# Editing an antibody Fv against a CPXCG motif protein

The target was a CPXCG motif-containing cysteine-rich protein from Bacteroidales.

Target sequence: MAQIYLIRCPECNKKYECIKGILVSECNLDPIPEERLEESPAICPHCGHKLSLQDEGSEQYIEMFFLAD

Starting Fv, numbered sequentially along each chain: VH: QVQLQQPGTDLVKPGASVKLSCKASGYDFTFASIHWVKQRPGQGLEWIGNIYPYNGEINQNEKFKNKATLTVDKSSSTAYMHLSSLTSEDSAVYYCAIDYYKSNYWGQGTTLTVSS VL: DIVMTQSQKFMSTSVGDRVSVTCKASQNVDSYVAWYQQKPGQSPKALIYSASRRMSGVPDRFTGSGSGTDFTLTISDVQSEDLTEYFCEQHFIYPTTFGGGTKLEIK

Co-folded model of the target and the binder:
């Protein structure tokens, strides 16, 4: 199951949703394993800023998360 | 149980200052930004700002930059909002709130009355 | 700042009806609108985030829709406890801003 993260971009301060994780049919992990987060940074669709969700302090930019249905 | 505890009321005189508190429990205090919201009858809800307790980073509504100062005390898991130079316009209910995982949590609010 | 407008301050409805509360943003907010319920003497309660994502524990009769500037909260099969006040909020960019509210009343 994929997780949907509500992210605030550190550069432009606009929010966006970022989908990270394994497709539901392959694995239902809650939350998504951390190694997958590091391999696929969040990319702001508004300004292109790359946010590594494993970096210290990056949690402040994760406003909320949801499970994809 | 995530909880945000606020004092129910506070009464202050015009021109004074007040420090409103929001004590968090039931989660890791450093992992969620604490938001402050003002509610006046007829004026609706106004976002004042937030603070990220891990590193103290603040985002604040420009309207409140000279009115409200946000701080945290990590050792007591408490967020504070200092309101200065109080006028009748500051009489309101003040909420603290967080988003944590898939849920949104609010304190019960502090009713601030500024009265001569 | 982005202005959120709820053009109807009051709406009359009956238990069992379907009612829609609307909210308009002064500029594009993509899908980043939340809906809150507030009962008298209580703090707000989030119902919907990101236009259509229902929060945990919120009944299925609450649905959200819209994108861009026009957003709707629909309540099907209205219950007596739903006859209270609803606010929209854009959470796209700081400062986050709220609509003025819509109070649902018994017809």
């Amino acid at each position: 199951m994929a997780q949907i993260y509500l992210i605030r971009c550190p550069e432009c301060n606009k929010k966006y949703e970022c989908i990270k994780g394994i497709l539901v049919s392959e694995c239902n992990l809650d939350p998504i394993p951390e190694e997958r987060l590091e391999e696929s940074p969040a990319i702001c669709p508004h300004c292109g800023h790359k946010l590594s969700l494993q970096d210290e302090g990056s949690e402040q930019y994760i406003e909320m998360f949801f499970l994809a249905d | 149980q995530v909880q945000l505890q606020q004092p129910g009321t506070d009464l202050v005189k015009p021109g004074a200052s007040v420090k409103l508190s929001c004590k968090a429990s039931g989660y890791d205090f450093t992992f969620a930004s604490i938001h402050w919201v003002k509610q006046r009858p007829g004026q609706g809800l106004e976002w004042i700002g937030n603070i990220y307790p891990y590193n103290g980073e603040i985002n604040q509504n420009e309207k409140f930059k000279n009115k409200a100062t946000l701080t945290v005390d990590k050792s007591s898991s408490t967020a504070y909002m200092h309101l200065s130079s109080l006028t009748s316009e500051d009489s309101a209910v003040y909420y603290c709130a967080i988003d944590y995982y898939k849920s949104n949590y609010w304190g019960q609010g502090t009713t601030l009355t500024v009265s001569s | 700042d982005i202005v959120m407008t709820q053009s109807q301050k009051f709406m009359s409805t009956s238990v069992g009806d379907r009612v829609s509360v609307t909210c308009k943003a002064s500029q594009n907010v993509d899908s980043y609108v939340a809906w809150y319920q507030q009962k008298p003497g209580q703090s707000p309660k989030a119902l919907i985030y990101s236009a259509s994502r229902r929060m945990s524990g919120v009944p299925d009769r609450f649905t959200g829709s819209g994108s861009g500037t026009d957003f709707t909260l629909t309540i099907s099969d209205v219950q007596s406890e739903d006859l209270t006040e609803y606010f929209c909020e854009q959470h796209f960019i700081y400062p986050t801003t709220f609509g003025g509210g819509t109070k649902l009343e018994i017809k």

All structures and outcomes here came from computer prediction, not from experiment.

## Mutant 1

Glutamate in place of light Thr96, in CDR-L3, was predicted to be neutral for binding. Threonine had made no steady contact. Glutamate formed a salt bridge with target Lys15 but also lay near target Glu63, so attraction and repulsion may have cancelled. The starting design was kept.

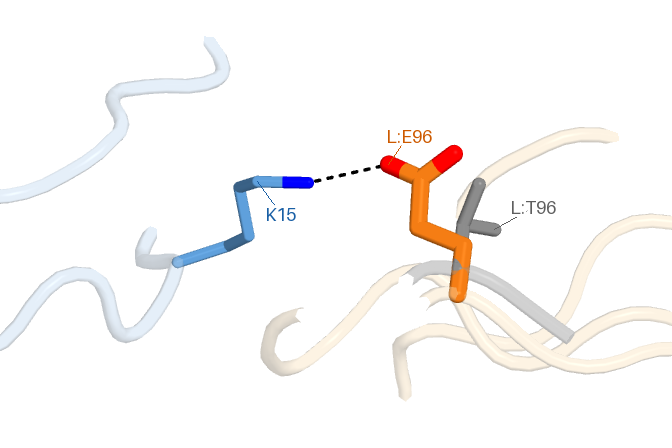
Glutamate (orange) in place of light Thr96 (gray), with target Lys15 (blue). Here and below, any dashes link polar atoms that lie close in one sampled model; the description keeps to bonds found in a majority of the models.

## Mutant 2

With phenylalanine in place of light Tyr32, in CDR-L1, predicted affinity moved upward. Both rings lay against target Leu6, Lys15, Tyr16 and Glu17, and only tyrosine's hydrogen bond to the Glu17 backbone was lost. A hydroxyl must shed water to enter an interface, and this one may not have repaid that cost. This mutant became the best design so far.

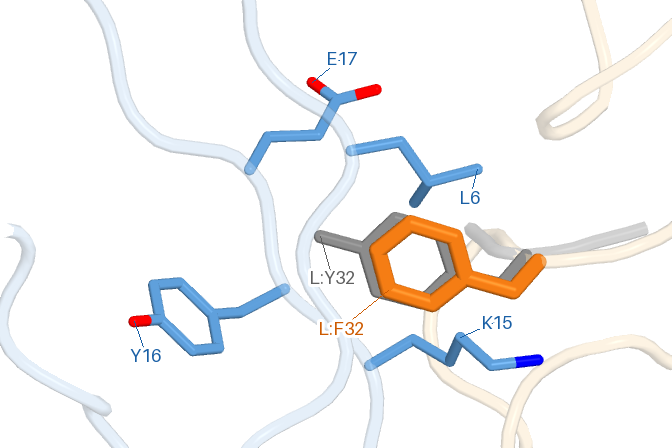
Phenylalanine in place of light Tyr32, with target Leu6, Lys15, Tyr16 and Glu17.

## Mutant 3

After leucine was put in place of light Phe92, in CDR-L3, the binder was expected to bind more loosely. The backbone hydrogen bond with target Lys15 survived, but the ring's contacts with target Lys14, Lys15 and His46 disappeared. Leucine was probably too small to cover that surface. The edit was dropped.

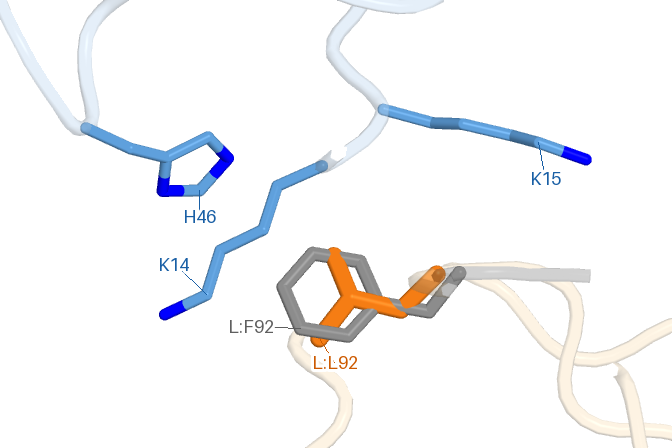
Leucine in place of light Phe92, with target Lys14, Lys15 and His46.

## Mutant 4

Isoleucine in place of light Tyr49 and glutamine in place of light Arg53 together brought a large predicted setback. The framework tyrosine had rested on target Met64. The CDR-L2 arginine had lain against target Ile4 and Phe66 and formed a salt bridge with Glu17. The mutant could not be placed reliably on the target, so its contacts and each edit's share of the loss were unknown. Neither edit was kept.

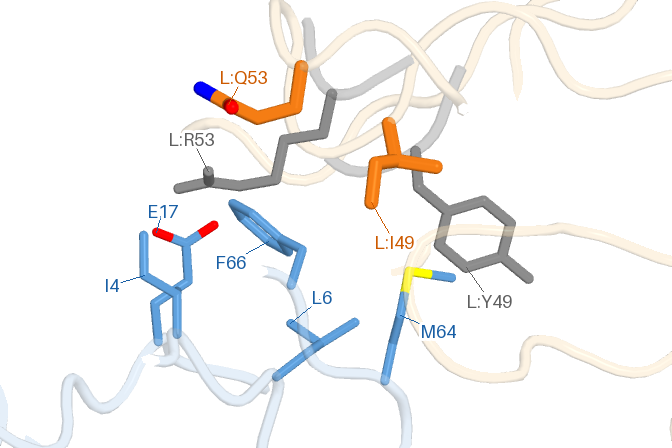
Isoleucine in place of light Tyr49 and glutamine in place of light Arg53, with target Ile4, Leu6, Glu17, Met64 and Phe66.

## Mutant 5

For the mutant with asparagine in place of heavy Asp99 and leucine in place of light Met55, modelled binding improved. In CDR-H3, asparagine kept the contact with target Met64 while removing a charge that had sat near target Glu63 in the starting design. In CDR-L2, leucine retained Met64 and also reached target Phe66, while light Tyr49 gained target Leu6. Less repulsion or fuller hydrophobic packing could explain the gain. Both edits were carried forward.

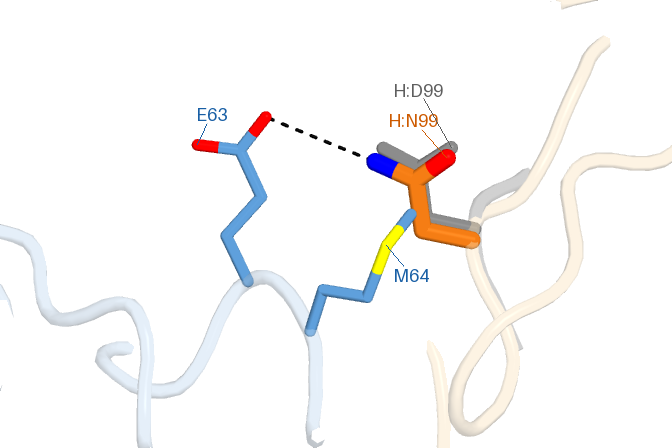
Asparagine in place of heavy Asp99, with target Glu63 and Met64.

## Mutant 6

The mutant with glutamate in place of heavy Tyr52 and leucine in place of light Tyr94 was modelled as a far weaker binder. Tyr52, in CDR-H2, had contacted target Glu59 and Gln60 and hydrogen-bonded to the Gln60 backbone. Tyr94, in CDR-L3, had lain against target Arg8 and Lys15. No dependable binding arrangement emerged. Repulsion from Glu59 and the loss of the Tyr94 ring were both plausible causes, and the pair was discarded.

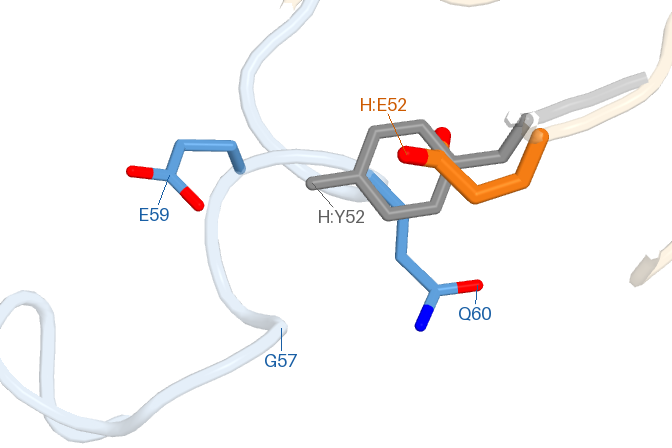
Glutamate in place of heavy Tyr52, overlaid on the earlier design's pose, with target Gly57, Glu59 and Gln60.

## Mutant 7

Phenylalanine in place of heavy Tyr54, with serine in place of light Tyr49, was predicted to hurt binding severely. In CDR-H2, phenylalanine lost the hydrogen bond to target Glu56 but still touched that residue and added Gly57. Serine merely grazed target Met64 and Phe66, where tyrosine had covered Leu6 and Met64. Both mutants lacking Tyr49 fared very poorly, suggesting that this hydrophobic patch needed the ring, although neither isolated it. Both edits were dropped.

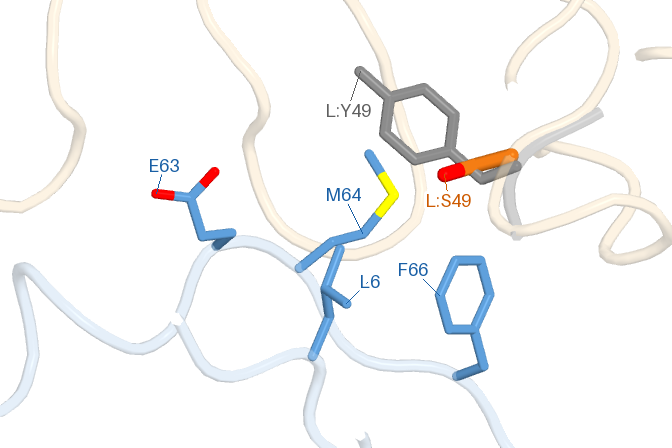
Serine in place of light Tyr49, with target Leu6, Glu63, Met64 and Phe66.

## Mutant 8

With phenylalanine in place of heavy Lys102 and tyrosine in place of light Phe92, predicted affinity hardly moved. The new CDR-H3 ring touched target Phe65, Phe66 and Leu67, but lysine's backbone hydrogen bond with Phe65 was gone. Tyr92 preserved the contacts with target Lys14 and His46 and the backbone bond with Lys15. Gains and losses may have balanced, and the best design so far stood.

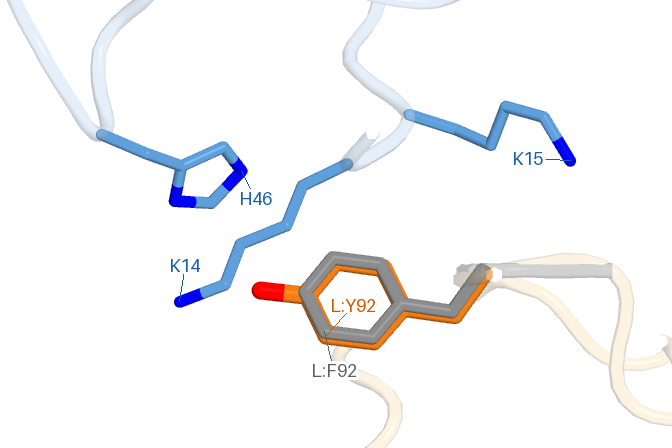
Tyrosine in place of light Phe92, with target Lys14, Lys15 and His46.

## Mutant 9

After leucine was put in place of light Phe92, now in the design from mutant 5, the binder was expected to bind more loosely. As in mutant 3, the backbone bond with target Lys15 remained while packing against Lys14, Lys15 and His46 vanished. The repetition suggested that the ring itself contributed. Phenylalanine stayed.

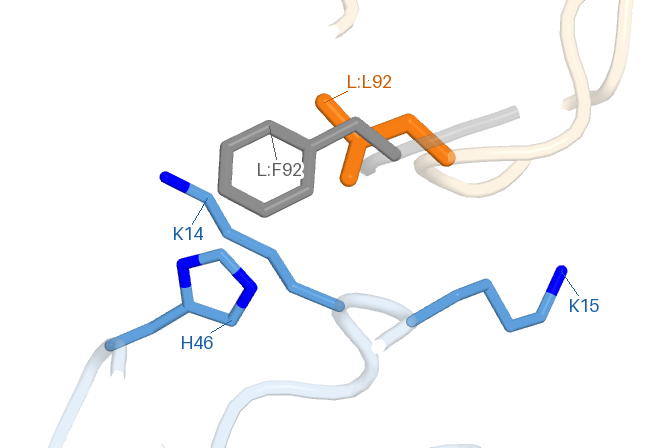
Leucine in place of light Phe92, beside target Lys14, Lys15 and His46.

## Mutant 10

Asparagine in place of heavy Ser103, in CDR-H3, amounted to a neutral change in the prediction. Both small polar residues only brushed target Met64, so there was probably little to gain or lose. Serine was retained.

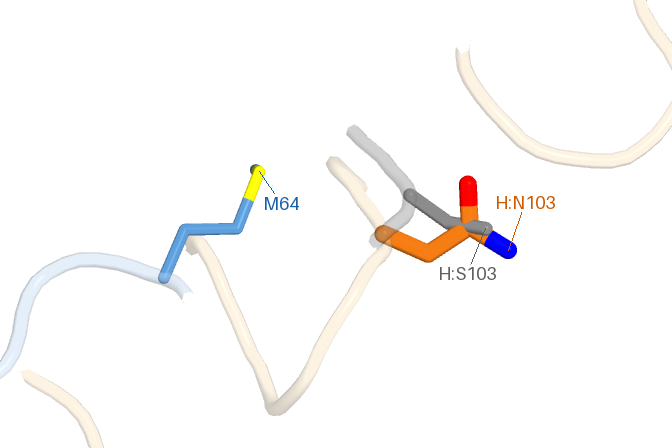
Asparagine in place of heavy Ser103, with target Met64.

## Mutant 11

For the mutant with phenylalanine in place of heavy Tyr54 and leucine in place of light Tyr94, modelled binding deteriorated. Phenylalanine still touched target Glu56 but could not hydrogen-bond to it. Leucine kept target Arg8 and lost Lys15, while light His91 gained a hydrogen bond to Lys15 and lost target Leu6. Neither edit had been tested alone, so the cost could not be divided, and neither was kept.

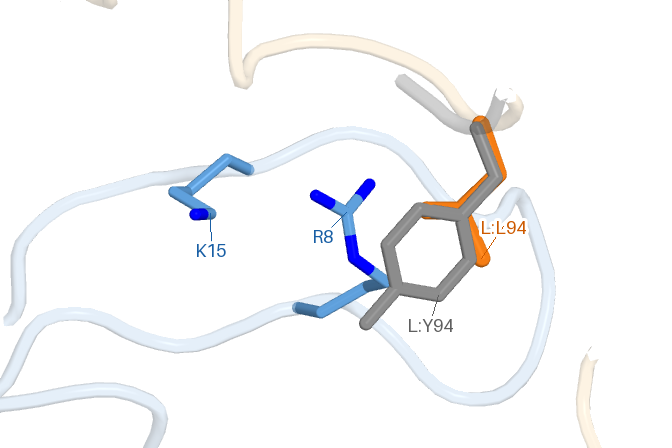
Leucine in place of light Tyr94, with target Arg8 and Lys15.

## Mutant 12

The mutant with aspartate in place of heavy Lys102 was modelled as a stronger binder. Both residues made a backbone hydrogen bond with target Phe65 and lay against Phe66, so the contacts did not explain the gain. This mutant became the best design so far.

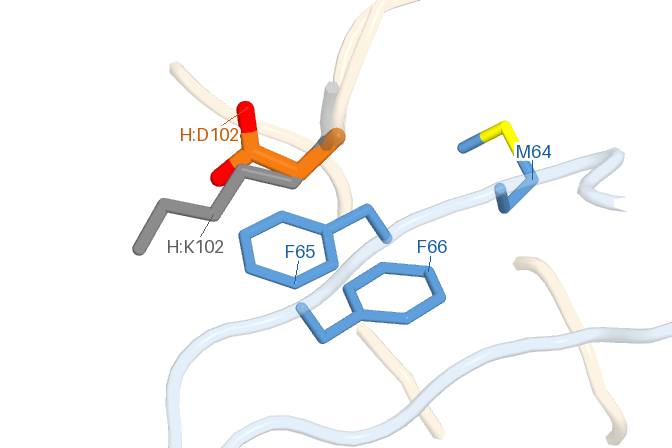
Aspartate in place of heavy Lys102, with target Met64, Phe65 and Phe66.

## Mutant 13

Alanine in place of heavy Tyr52, with glutamate in place of light Thr96, was predicted to help binding. Alanine kept target Gln60 but gave up Glu59. Nearby, heavy Asn55 gained a hydrogen bond to Gln60, and heavy Glu57 a salt bridge with target Arg8, perhaps because the smaller residue let CDR-H2 settle differently. Glu96 again paired with target Lys15 near Glu63. Hydrogen bonds from heavy Tyr54 to target Glu56 and from light Tyr94 to Glu63 were lost.

Glu96 alone had been neutral, but in an earlier design, so the credit belonged to the pair. Both edits were carried forward.

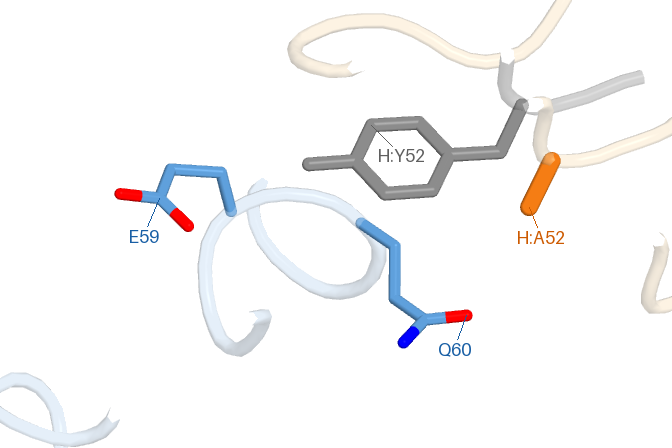
Alanine in place of heavy Tyr52, with target Glu59 and Gln60.

## Mutant 14

With serine in place of heavy Phe31 and leucine in place of light Phe92, predicted affinity stayed about level. In CDR-H1, the ring's packing on target Glu59 gave way to faint contact with Glu59 and Gln60. Leucine again lost target Lys14 and His46, while heavy Asn59 gained a hydrogen bond to target Asn13. The serine edit or the changed background may have offset leucine's earlier cost. Neither edit was adopted.

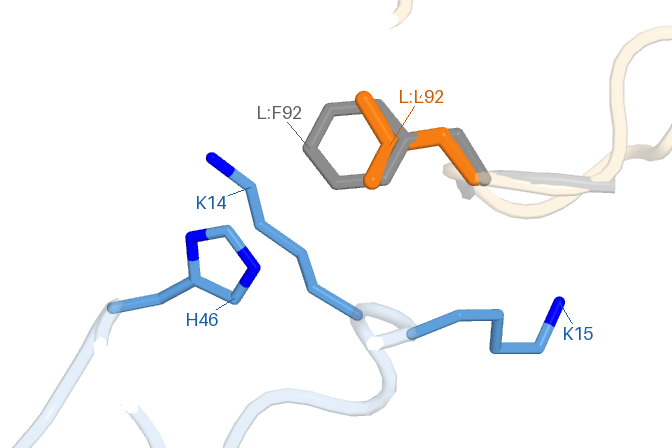
Leucine in place of light Phe92, near target Lys14, Lys15 and His46.

## Mutant 15

After aspartate was put in place of light Ile93, in CDR-L3, the binder was expected to bind more loosely. Isoleucine had rested against target Lys14, whereas aspartate made no lasting contact despite its opposite charge. Light Phe92 also lost Lys14 and its backbone bond with target Lys15, and light His91 lost target Leu6. Nonpolar contact with the lysine apparently helped hold the loop in position. The edit was dropped.

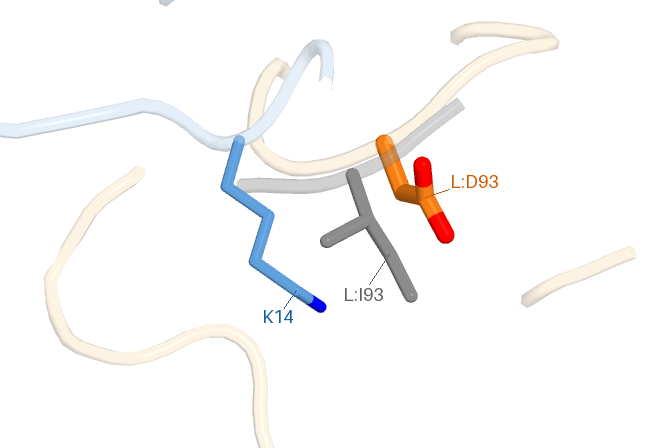
Aspartate in place of light Ile93, with target Lys14.

## The best design

Mutant 13 was the best overall, predicted to bind far better than the start, with a confidently modelled interface. It carried heavy Ala52, Asn99 and Asp102, and light Phe32, Leu55 and Glu96.

Final sequence: VH: QVQLQQPGTDLVKPGASVKLSCKASGYDFTFASIHWVKQRPGQGLEWIGNIAPYNGEINQNEKFKNKATLTVDKSSSTAYMHLSSLTSEDSAVYYCAINYYDSNYWGQGTTLTVSS VL: DIVMTQSQKFMSTSVGDRVSVTCKASQNVDSFVAWYQQKPGQSPKALIYSASRRLSGVPDRFTGSGSGTDFTLTISDVQSEDLTEYFCEQHFIYPETFGGGTKLEIK

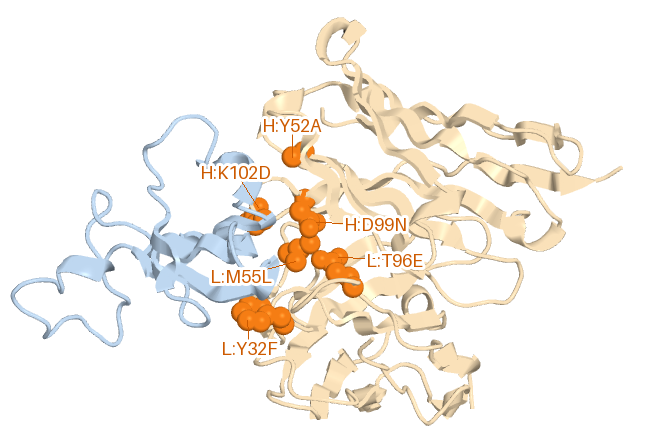
The final complex, with the target pale blue, the binder pale orange and the changed side chains as orange spheres.

## What the predictions favored

On the hydrophobic surface of target Ile4, Leu6, Met64 and Phe66, the predictions favored bulky contacts from light Phe32, Tyr49, Leu55 and Arg53, the last also pairing with target Glu17. Around target Arg8, Lys14, Lys15 and His46, they favored rings at light 92 and 94 and nonpolar isoleucine at 93. On the heavy chain, they favored aspartate at 102, beside target Phe65 and Phe66, and neutral asparagine at 99. Alanine at heavy 52, facing target Gln60, was favored together with light Glu96. The support for light Tyr49, Arg53, Leu55 and Tyr94 and for heavy Asn99 also came only from paired edits.

The predictions argued against leucine alone at light 92, aspartate at light 93, and the combinations that removed light Tyr49, light Tyr94 or heavy Tyr54 or put glutamate at heavy 52. Placing an acid near a target lysine did not by itself raise predicted affinity, so close packing appeared the safer guide.